Substitutions in a nanobody designed against ribonuclease VapC

The starting design was a 123-residue nanobody modelled with all three complementarity-determining regions (CDRs) against ribonuclease VapC from Thermoprotei. All structures and binding changes described here were computed, not measured.

Target sequence: MKVLVDTNVIIFDLIEDSQFHREAEELLDTADTWVIPSIVIHELVWFLRANNIEDLEHVSAYLEDPKAEVVCDDYEVIRKTFEIMTRERLSLSRYNDVVILAHAILKRLPLATFDKRLSSLAKKYGITSV

Starting nanobody: QWQLVESGGGLVQAGGSLRLSCTASGFSISFYIMGWYRQTAGNEREWVAFIDRDGETYYADSVKGRFTISRDNAKNTVYLQMNSLKPEDTAVYYCAASILFDGFRDPRQYLYWGQGTPVTVSS

Folding the sequences together gives this model.
């Protein structure tokens, strides 16, 4: 199964004593392919900075995994993002979440996330959350 | 090591005010959604307020208009200003940090919790 991976899944997998660690680990192990939008990578680097972790290896290990498929934003992803944000009247603070959702919509992929607000929005657009 | 430390609790008469503080060490709160919860003996923790990374605030109905949450990322501190206190506000107040916006009801979403600061509101 190919899944679109949200930032929080990787963070919970990284933090072994987090309450969602087991679920995140099982999700990543069960998936055949992790589709990782570049905006997720930007957020992971921000997480490292916020936690005084100076080593990029914590993120690069995921990107170098044979399951990883890194995808970049193109104009179609950005346009879809703006369309959703306008239709749903969302605050600009939701931008990163909607970029992630736009990738899932355009690629017709299930979305791996623990964020219930994002999964509820995804369901509205016909995207299954795992 | 990552820590959240609450302070500012105490005994206050009904109608009074308290200001709670929560200071993080070992991490920057700027990445996190920050929240306050409270717990009375024998009950589950009840969310009180949270503030997202952009400063948008959300409040439980029981405290709207009386409590104000704020953050000062430069001081790595979150505040809860509690005004017009009632005896039913008596609880241990906990600070928490999350990476998930769903914030209202599932304690599993929180990566870090403080030790709690007791607040007693006398009638």

Numbering is sequential along each chain, not by an antibody scheme, and residues are the nanobody's unless assigned to the target. In CDR1, Phe31 lay against target Ile11, Trp46, Phe47 and Ala50. In CDR2, Arg53 formed a salt bridge with target Glu43. In CDR3, Ile99, Leu100 and Leu111 gathered around target Phe12, while Phe101 and Asp102 reached target Arg117 and Lys116. Each mutant was made from, and compared with, the best design so far, termed the baseline.

Phe27Ser + Phe101Asn replaced rings resting on target Asn51 and Arg117, respectively. The model suggested lower affinity. Ser27 hydrogen-bonded to the backbone of target Ala50 and Asn101 still touched target Arg117, but Arg108 lost target Phe20 and Glu23. The small polar side chains may have covered too little surface.

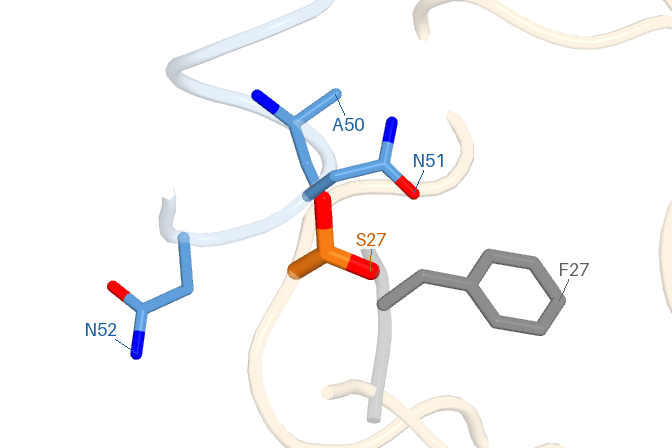
Phe27Ser near target Ala50, Asn51 and Asn52, with the old side chain gray, the new one orange and target residues blue. Each close-up shows one of several predicted models, with close polar atoms joined by dashes; only those that persist from model to model count as bonds in the text.

Phe31Leu + Gln109Tyr altered the ring on the hydrophobic patch around target Trp46 and a CDR3 residue grazing target Phe12 and Phe20. According to the model, binding likely diminished sharply. No reliable pose emerged. Leucine may fill the patch poorly, although the two substitutions were not separated.

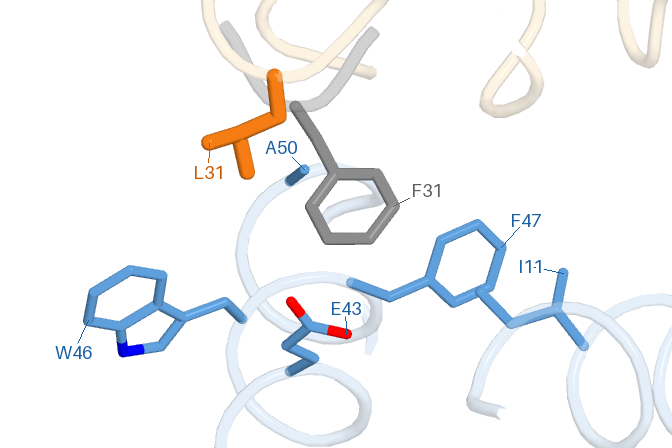
Phe31Leu with target Ile11, Trp46, Phe47 and Ala50.

Tyr32Pro + Asp102Gly + Asp106Tyr changed a hydrogen-bond partner of target Asn51 and two acids near target Lys116. The combination appeared to compromise predicted binding severely. The complex could not be placed with confidence, so distortion of CDR1 by proline and loss of favorable charge remained conjectures.

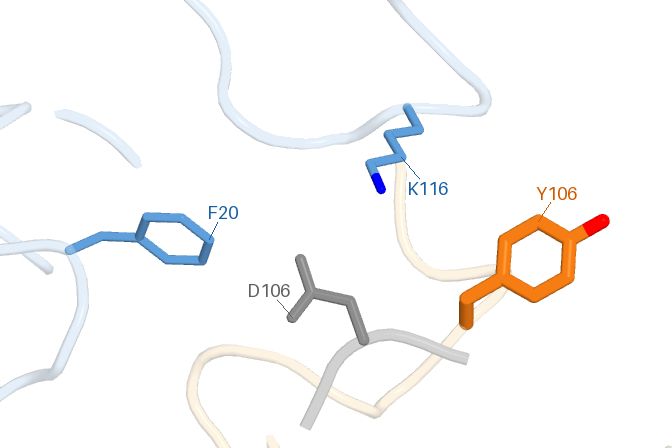
Asp106Tyr, superposed on the earlier pose, with target Phe20 and Lys116.

Phe31His + Pro107Leu replaced the ring against target Trp46 and a CDR3 proline with no persistent contact. As modelled, this mutant seemed a much weaker binder. Its pose was uncertain; histidine may be too polar for that patch.

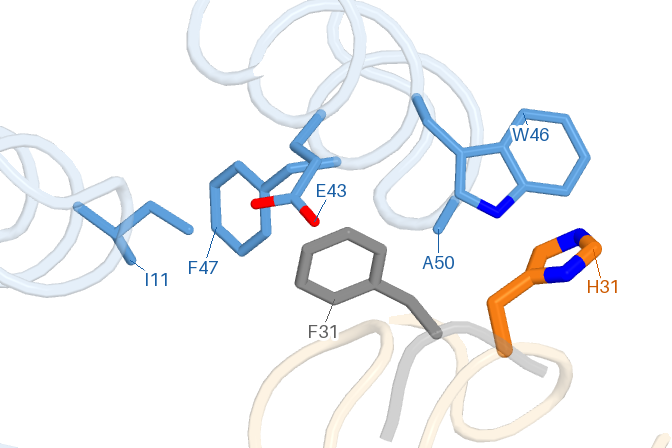
Phe31His beside target Ile11, Trp46 and Phe47.

Leu111Phe enlarged a CDR3 side chain lying on target Phe12 and Ile15. The model suggested higher affinity, and the mutant became the baseline. Phe111 kept both contacts and added target Ser18. Fuller coverage of this largely nonpolar surface probably outweighed Arg108 losing target Phe20 and its salt bridge to target Glu23.

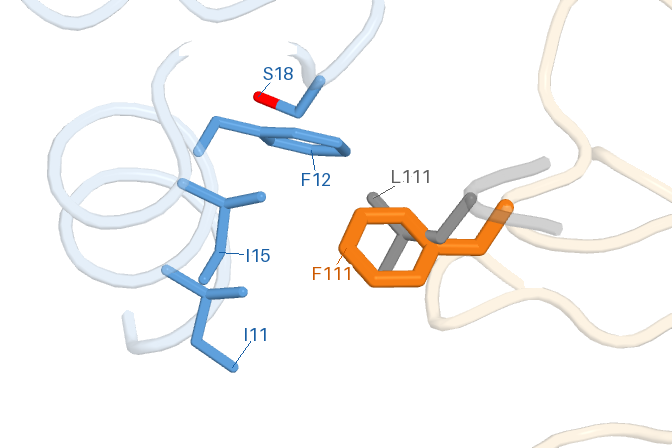
Leu111Phe among target Ile11, Phe12, Ile15 and Ser18.

Phe101Glu put an acid in place of the ring on target Arg117. By the model's account, binding likely diminished. Glu101 kept the contact and formed a salt bridge there, and Asp102 gained a hydrogen bond to the backbone of target Lys116. An ion pair must shed water to form and may have been worth less than aromatic packing against arginine.

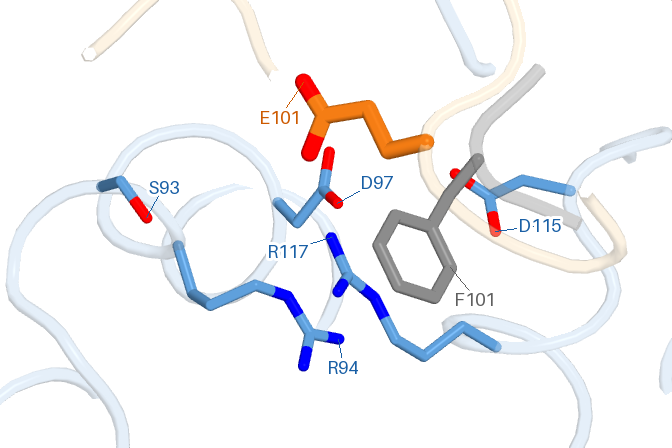
Phe101Glu near target Asp97, Asp115 and Arg117.

Phe31Tyr + Asp102Ile + Tyr112Asn altered contacts with the target's Trp46 patch, Lys116 and Asn51, respectively. Computed binding appeared severely compromised. No dependable pose was available to distinguish crowding by the added hydroxyl from the loss of charge or of a hydrogen bond.

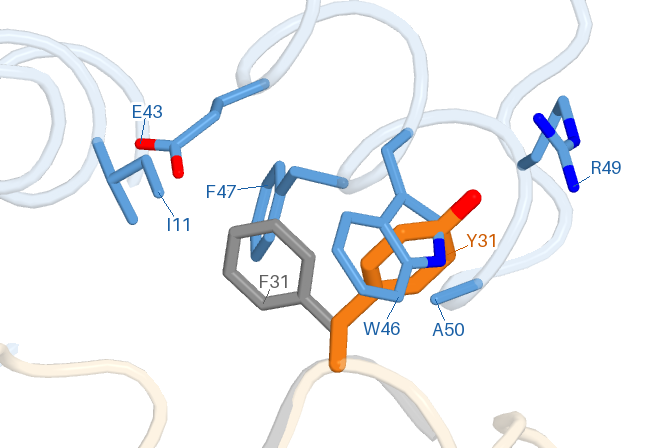
Phe31Tyr, overlaid on the earlier pose, with target Trp46, Phe47 and Ala50.

Phe101Lys exchanged the ring on target Arg117 for a positive charge. The modelled mutant seemed a weaker binder. Lys101 left the arginine for salt bridges with target Glu43 and Asp97, and Asp106 paired with target Lys116, but Leu100 lost target Phe20. New ion pairs again seemed a poor exchange for packing.

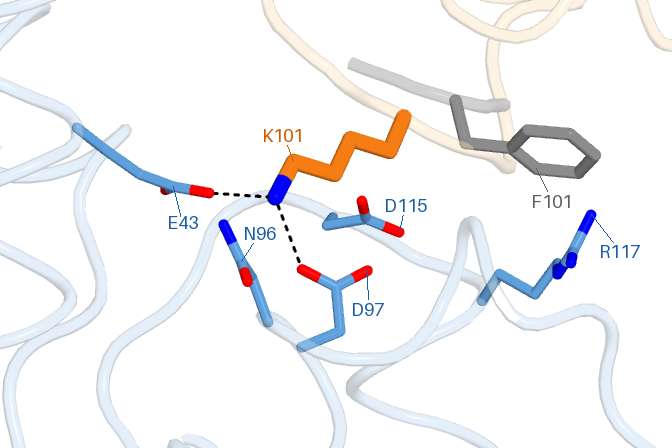
Phe101Lys with target Glu43, Asp97 and Arg117.

Pro107Gly + Arg108Ser changed the noncontacting proline and its neighbor, which by then made a backbone hydrogen bond to target Gln19. The model suggested increased affinity, and both were carried forward. Ser108 kept that bond, Asp106 formed a salt bridge with target Lys116, Asp102 bonded to the backbone of target Arg117, and Gln109 met target Gln19, although Phe111 lost target Ser18. A more pliable CDR3 may have let neighboring residues settle onto the target.

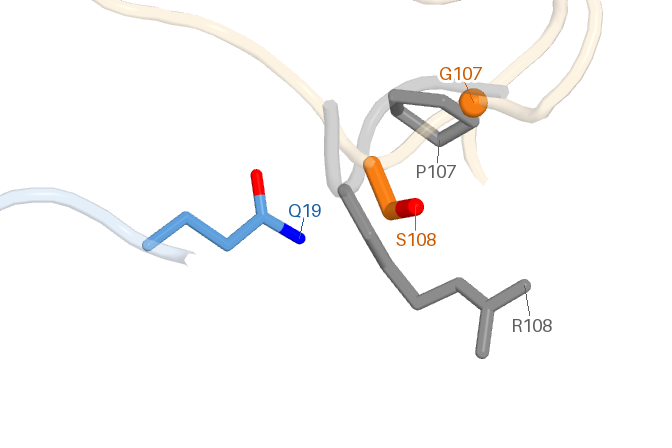
Pro107Gly + Arg108Ser beside target Gln19.

Ser108Asn + Tyr110Pro + Phe111Leu altered two residues near target Gln19 and the ring now covering target Ile11, Phe12, Ile15 and Phe47. The model indicated that binding likely declined. Asn108 took over target Phe20 from Gln109, while Leu111 retained only target Ile15, consistent with the earlier preference for phenylalanine.

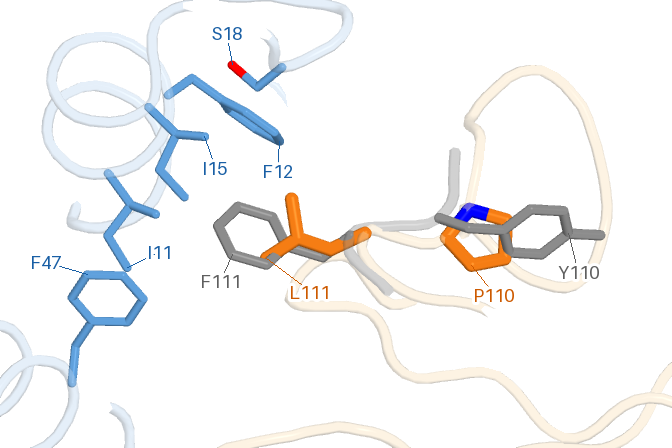
Tyr110Pro + Phe111Leu with target Ile11, Phe12, Ile15 and Phe47.

Ser30Asp + Phe101Glu replaced a CDR1 serine skimming target Trp46 and the ring on target Arg117. In the calculation the pair appeared roughly neutral, and it was not retained. Asp30 and Glu101 formed salt bridges with target Arg49 and Arg117, respectively, while Arg53 slipped off target Trp46. Since Phe101Glu alone had been unfavorable on an earlier baseline, Asp30 may have offset its cost.

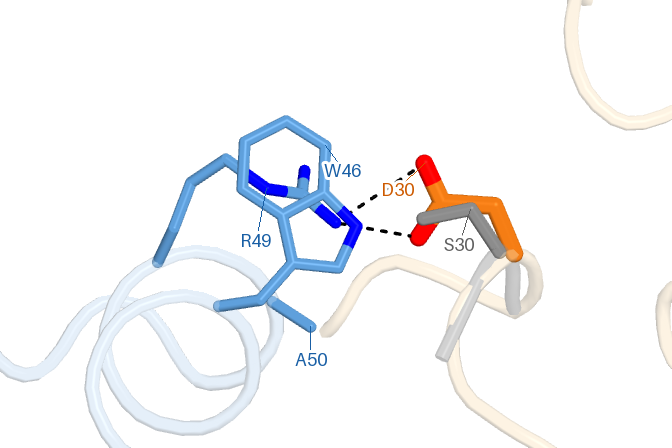
Ser30Asp near target Trp46, Arg49 and Ala50.

Asp102Ser removed an acid that touched target Lys116 and bonded to the backbone of target Arg117, but lay near the like charge of target Asp115. In the modelled complex, the mutant seemed a far weaker binder. Ser102 bonded to the backbone of target Lys116, yet Asp106 lost its salt bridge and Gln109 left target Gln19. The aspartate's support for the loop probably mattered more than any repulsion.

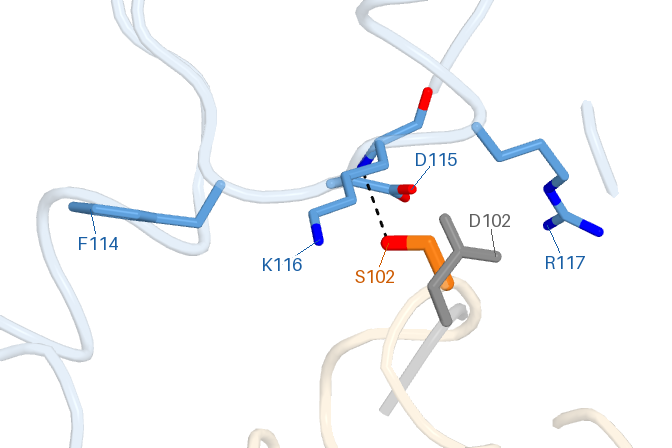
Asp102Ser alongside target Asp115, Lys116 and Arg117.

Phe101Glu + Tyr110Glu replaced the ring on target Arg117 and a tyrosine brushing target Gln19. The model suggested reduced affinity. Glu101 again paired with the arginine, Glu110 made no lasting contact, and Asp52 and Glu56 gained hydrogen bonds to target Ser93 and Ser91. Loss of the Phe101 ring was a plausible cause.

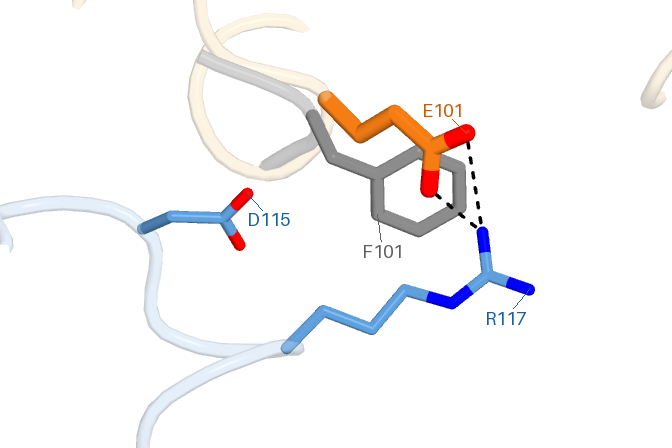
Phe101Glu beside target Asp115 and Arg117.

Asp106Pro removed the CDR3 salt-bridge partner of target Lys116. According to the model, binding likely fell steeply. Pro106 made no stable contact, and Ser108 lost its backbone bond to target Gln19, suggesting both a missing charge and a disturbed loop.

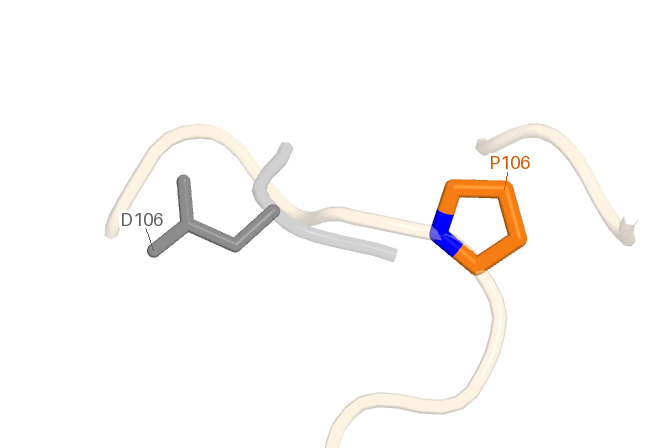
Asp106Pro, with the previous nanobody superposed on the new pose.

Tyr32Phe + Tyr58Phe + Phe111Gly removed the hydroxyl of a tyrosine bonded to target Asn51, that of a CDR2 tyrosine grazing target Arg117, and the ring over target Phe12. Predicted binding appeared greatly compromised. No trustworthy pose resulted, although stripping position 111 of its side chain plausibly contributed.

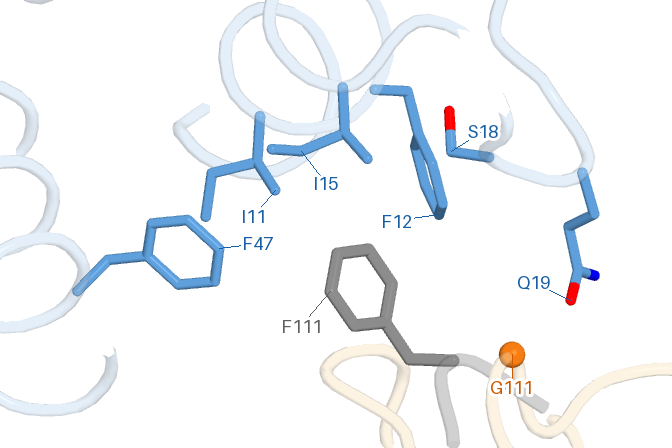
Phe111Gly with target Ile11, Phe12, Ile15 and Phe47.

Ser30Asp + Gln109Gly + Tyr110Glu changed a glutamine resting on target Gln19 and Phe20, along with the serine and tyrosine lightly touching target Trp46 and Gln19. The model suggested higher affinity, and all three entered the baseline. Asp30 lay against target Trp46 and hydrogen-bonded to it, Gly109 took over the backbone bond to target Gln19, Ser108 met target Phe20, and Glu56 bonded to target Ser91. An acceptor for the tryptophan NH and a freer loop may both have helped, but no substitution was tested alone.

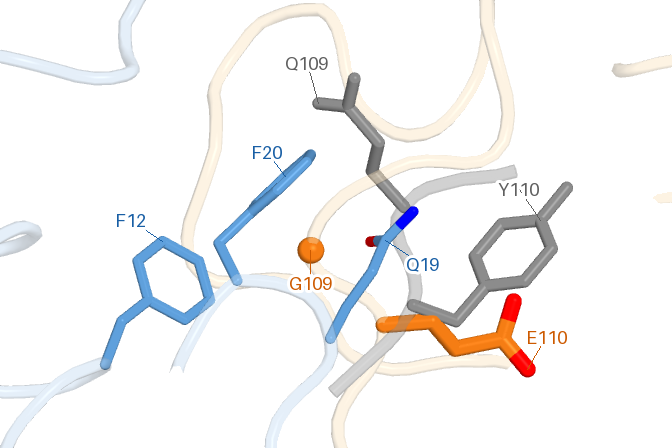
Gln109Gly + Tyr110Glu near target Phe12, Gln19 and Phe20.

Tyr32Phe + Asp54Gly + Asp102Ser altered residues bonded to target Asn51, resting on target Ser93 and lying near target Asp115, respectively. The model indicated that binding likely weakened. Phe32 shifted to target Phe47, Gly54 scarcely reached target Ser93, and Ser102 again bonded to the backbone of target Lys116. The lost Tyr32 hydrogen bond and the lost Asp102 charge were both possible causes.

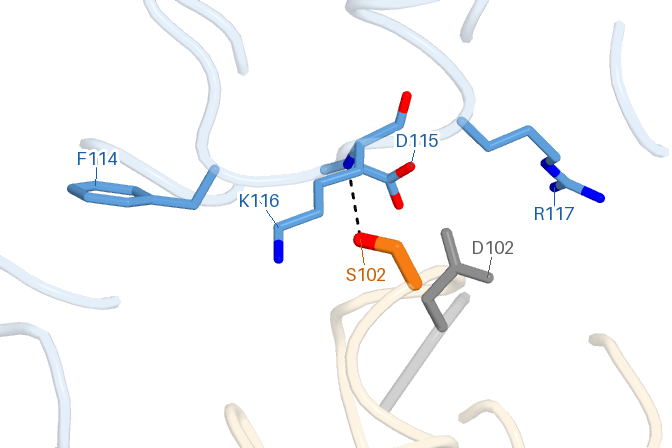
Asp102Ser with target Phe114, Asp115, Lys116 and Arg117.

Arg53Phe + Phe101Tyr + Gly107Ser changed the arginine engaging target Glu43 and Trp46, the ring on target Arg117, and a glycine near target Gln19. Computed binding appeared heavily compromised. Phe53 and Tyr101 preserved the packing, but the salt bridge to target Glu43 vanished and Asp30 no longer lay against target Trp46. These losses may explain the decline.

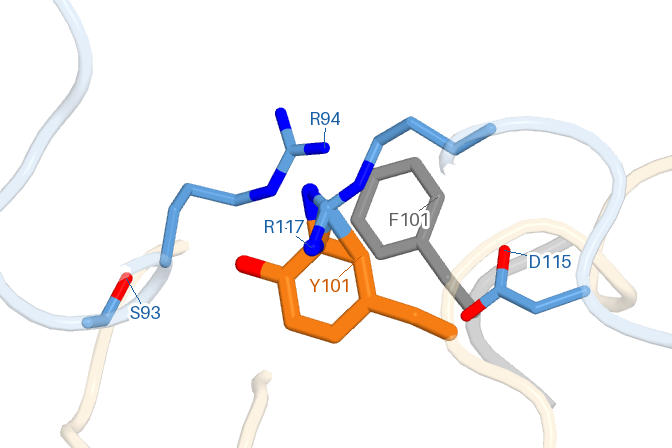
Phe101Tyr near target Ser93, Arg94, Asp115 and Arg117.

The best design carried Ser30Asp + Pro107Gly + Arg108Ser + Gln109Gly + Tyr110Glu + Leu111Phe. It was predicted to bind far better than the starting nanobody, through a confidently modelled interface.

Final nanobody: QWQLVESGGGLVQAGGSLRLSCTASGFSIDFYIMGWYRQTAGNEREWVAFIDRDGETYYADSVKGRFTISRDNAKNTVYLQMNSLKPEDTAVYYCAASILFDGFRDGSGEFYWGQGTPVTVSS

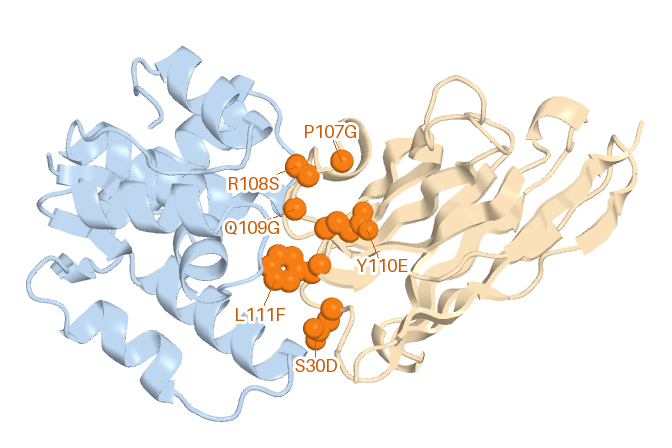
The final complex, with the target pale blue, the nanobody pale orange and substituted side chains as orange spheres.

Overall, the predictions favored a hydrophobic core of Phe31, Ile99, Leu100 and Phe111 across target Ile11, Phe12, Trp46 and Phe47, with Phe101 against target Arg117. Around it, they favored Arg53 opposite target Glu43, aspartates at 102 and 106 near target Lys116, and tyrosines at 32 and 112 bonded to target Asn51. Asp30 and small residues at 107 to 109 also appeared suitable. Single substitutions supported the preferences at 101, 102, 106 and 111; the rest relied on contacts and combined mutants. The predictions argued against shrinking Phe111, removing either CDR3 aspartate, or trading Phe101 for a charge even when a salt bridge formed, and more tentatively against altering Phe31, Tyr32 or Arg53.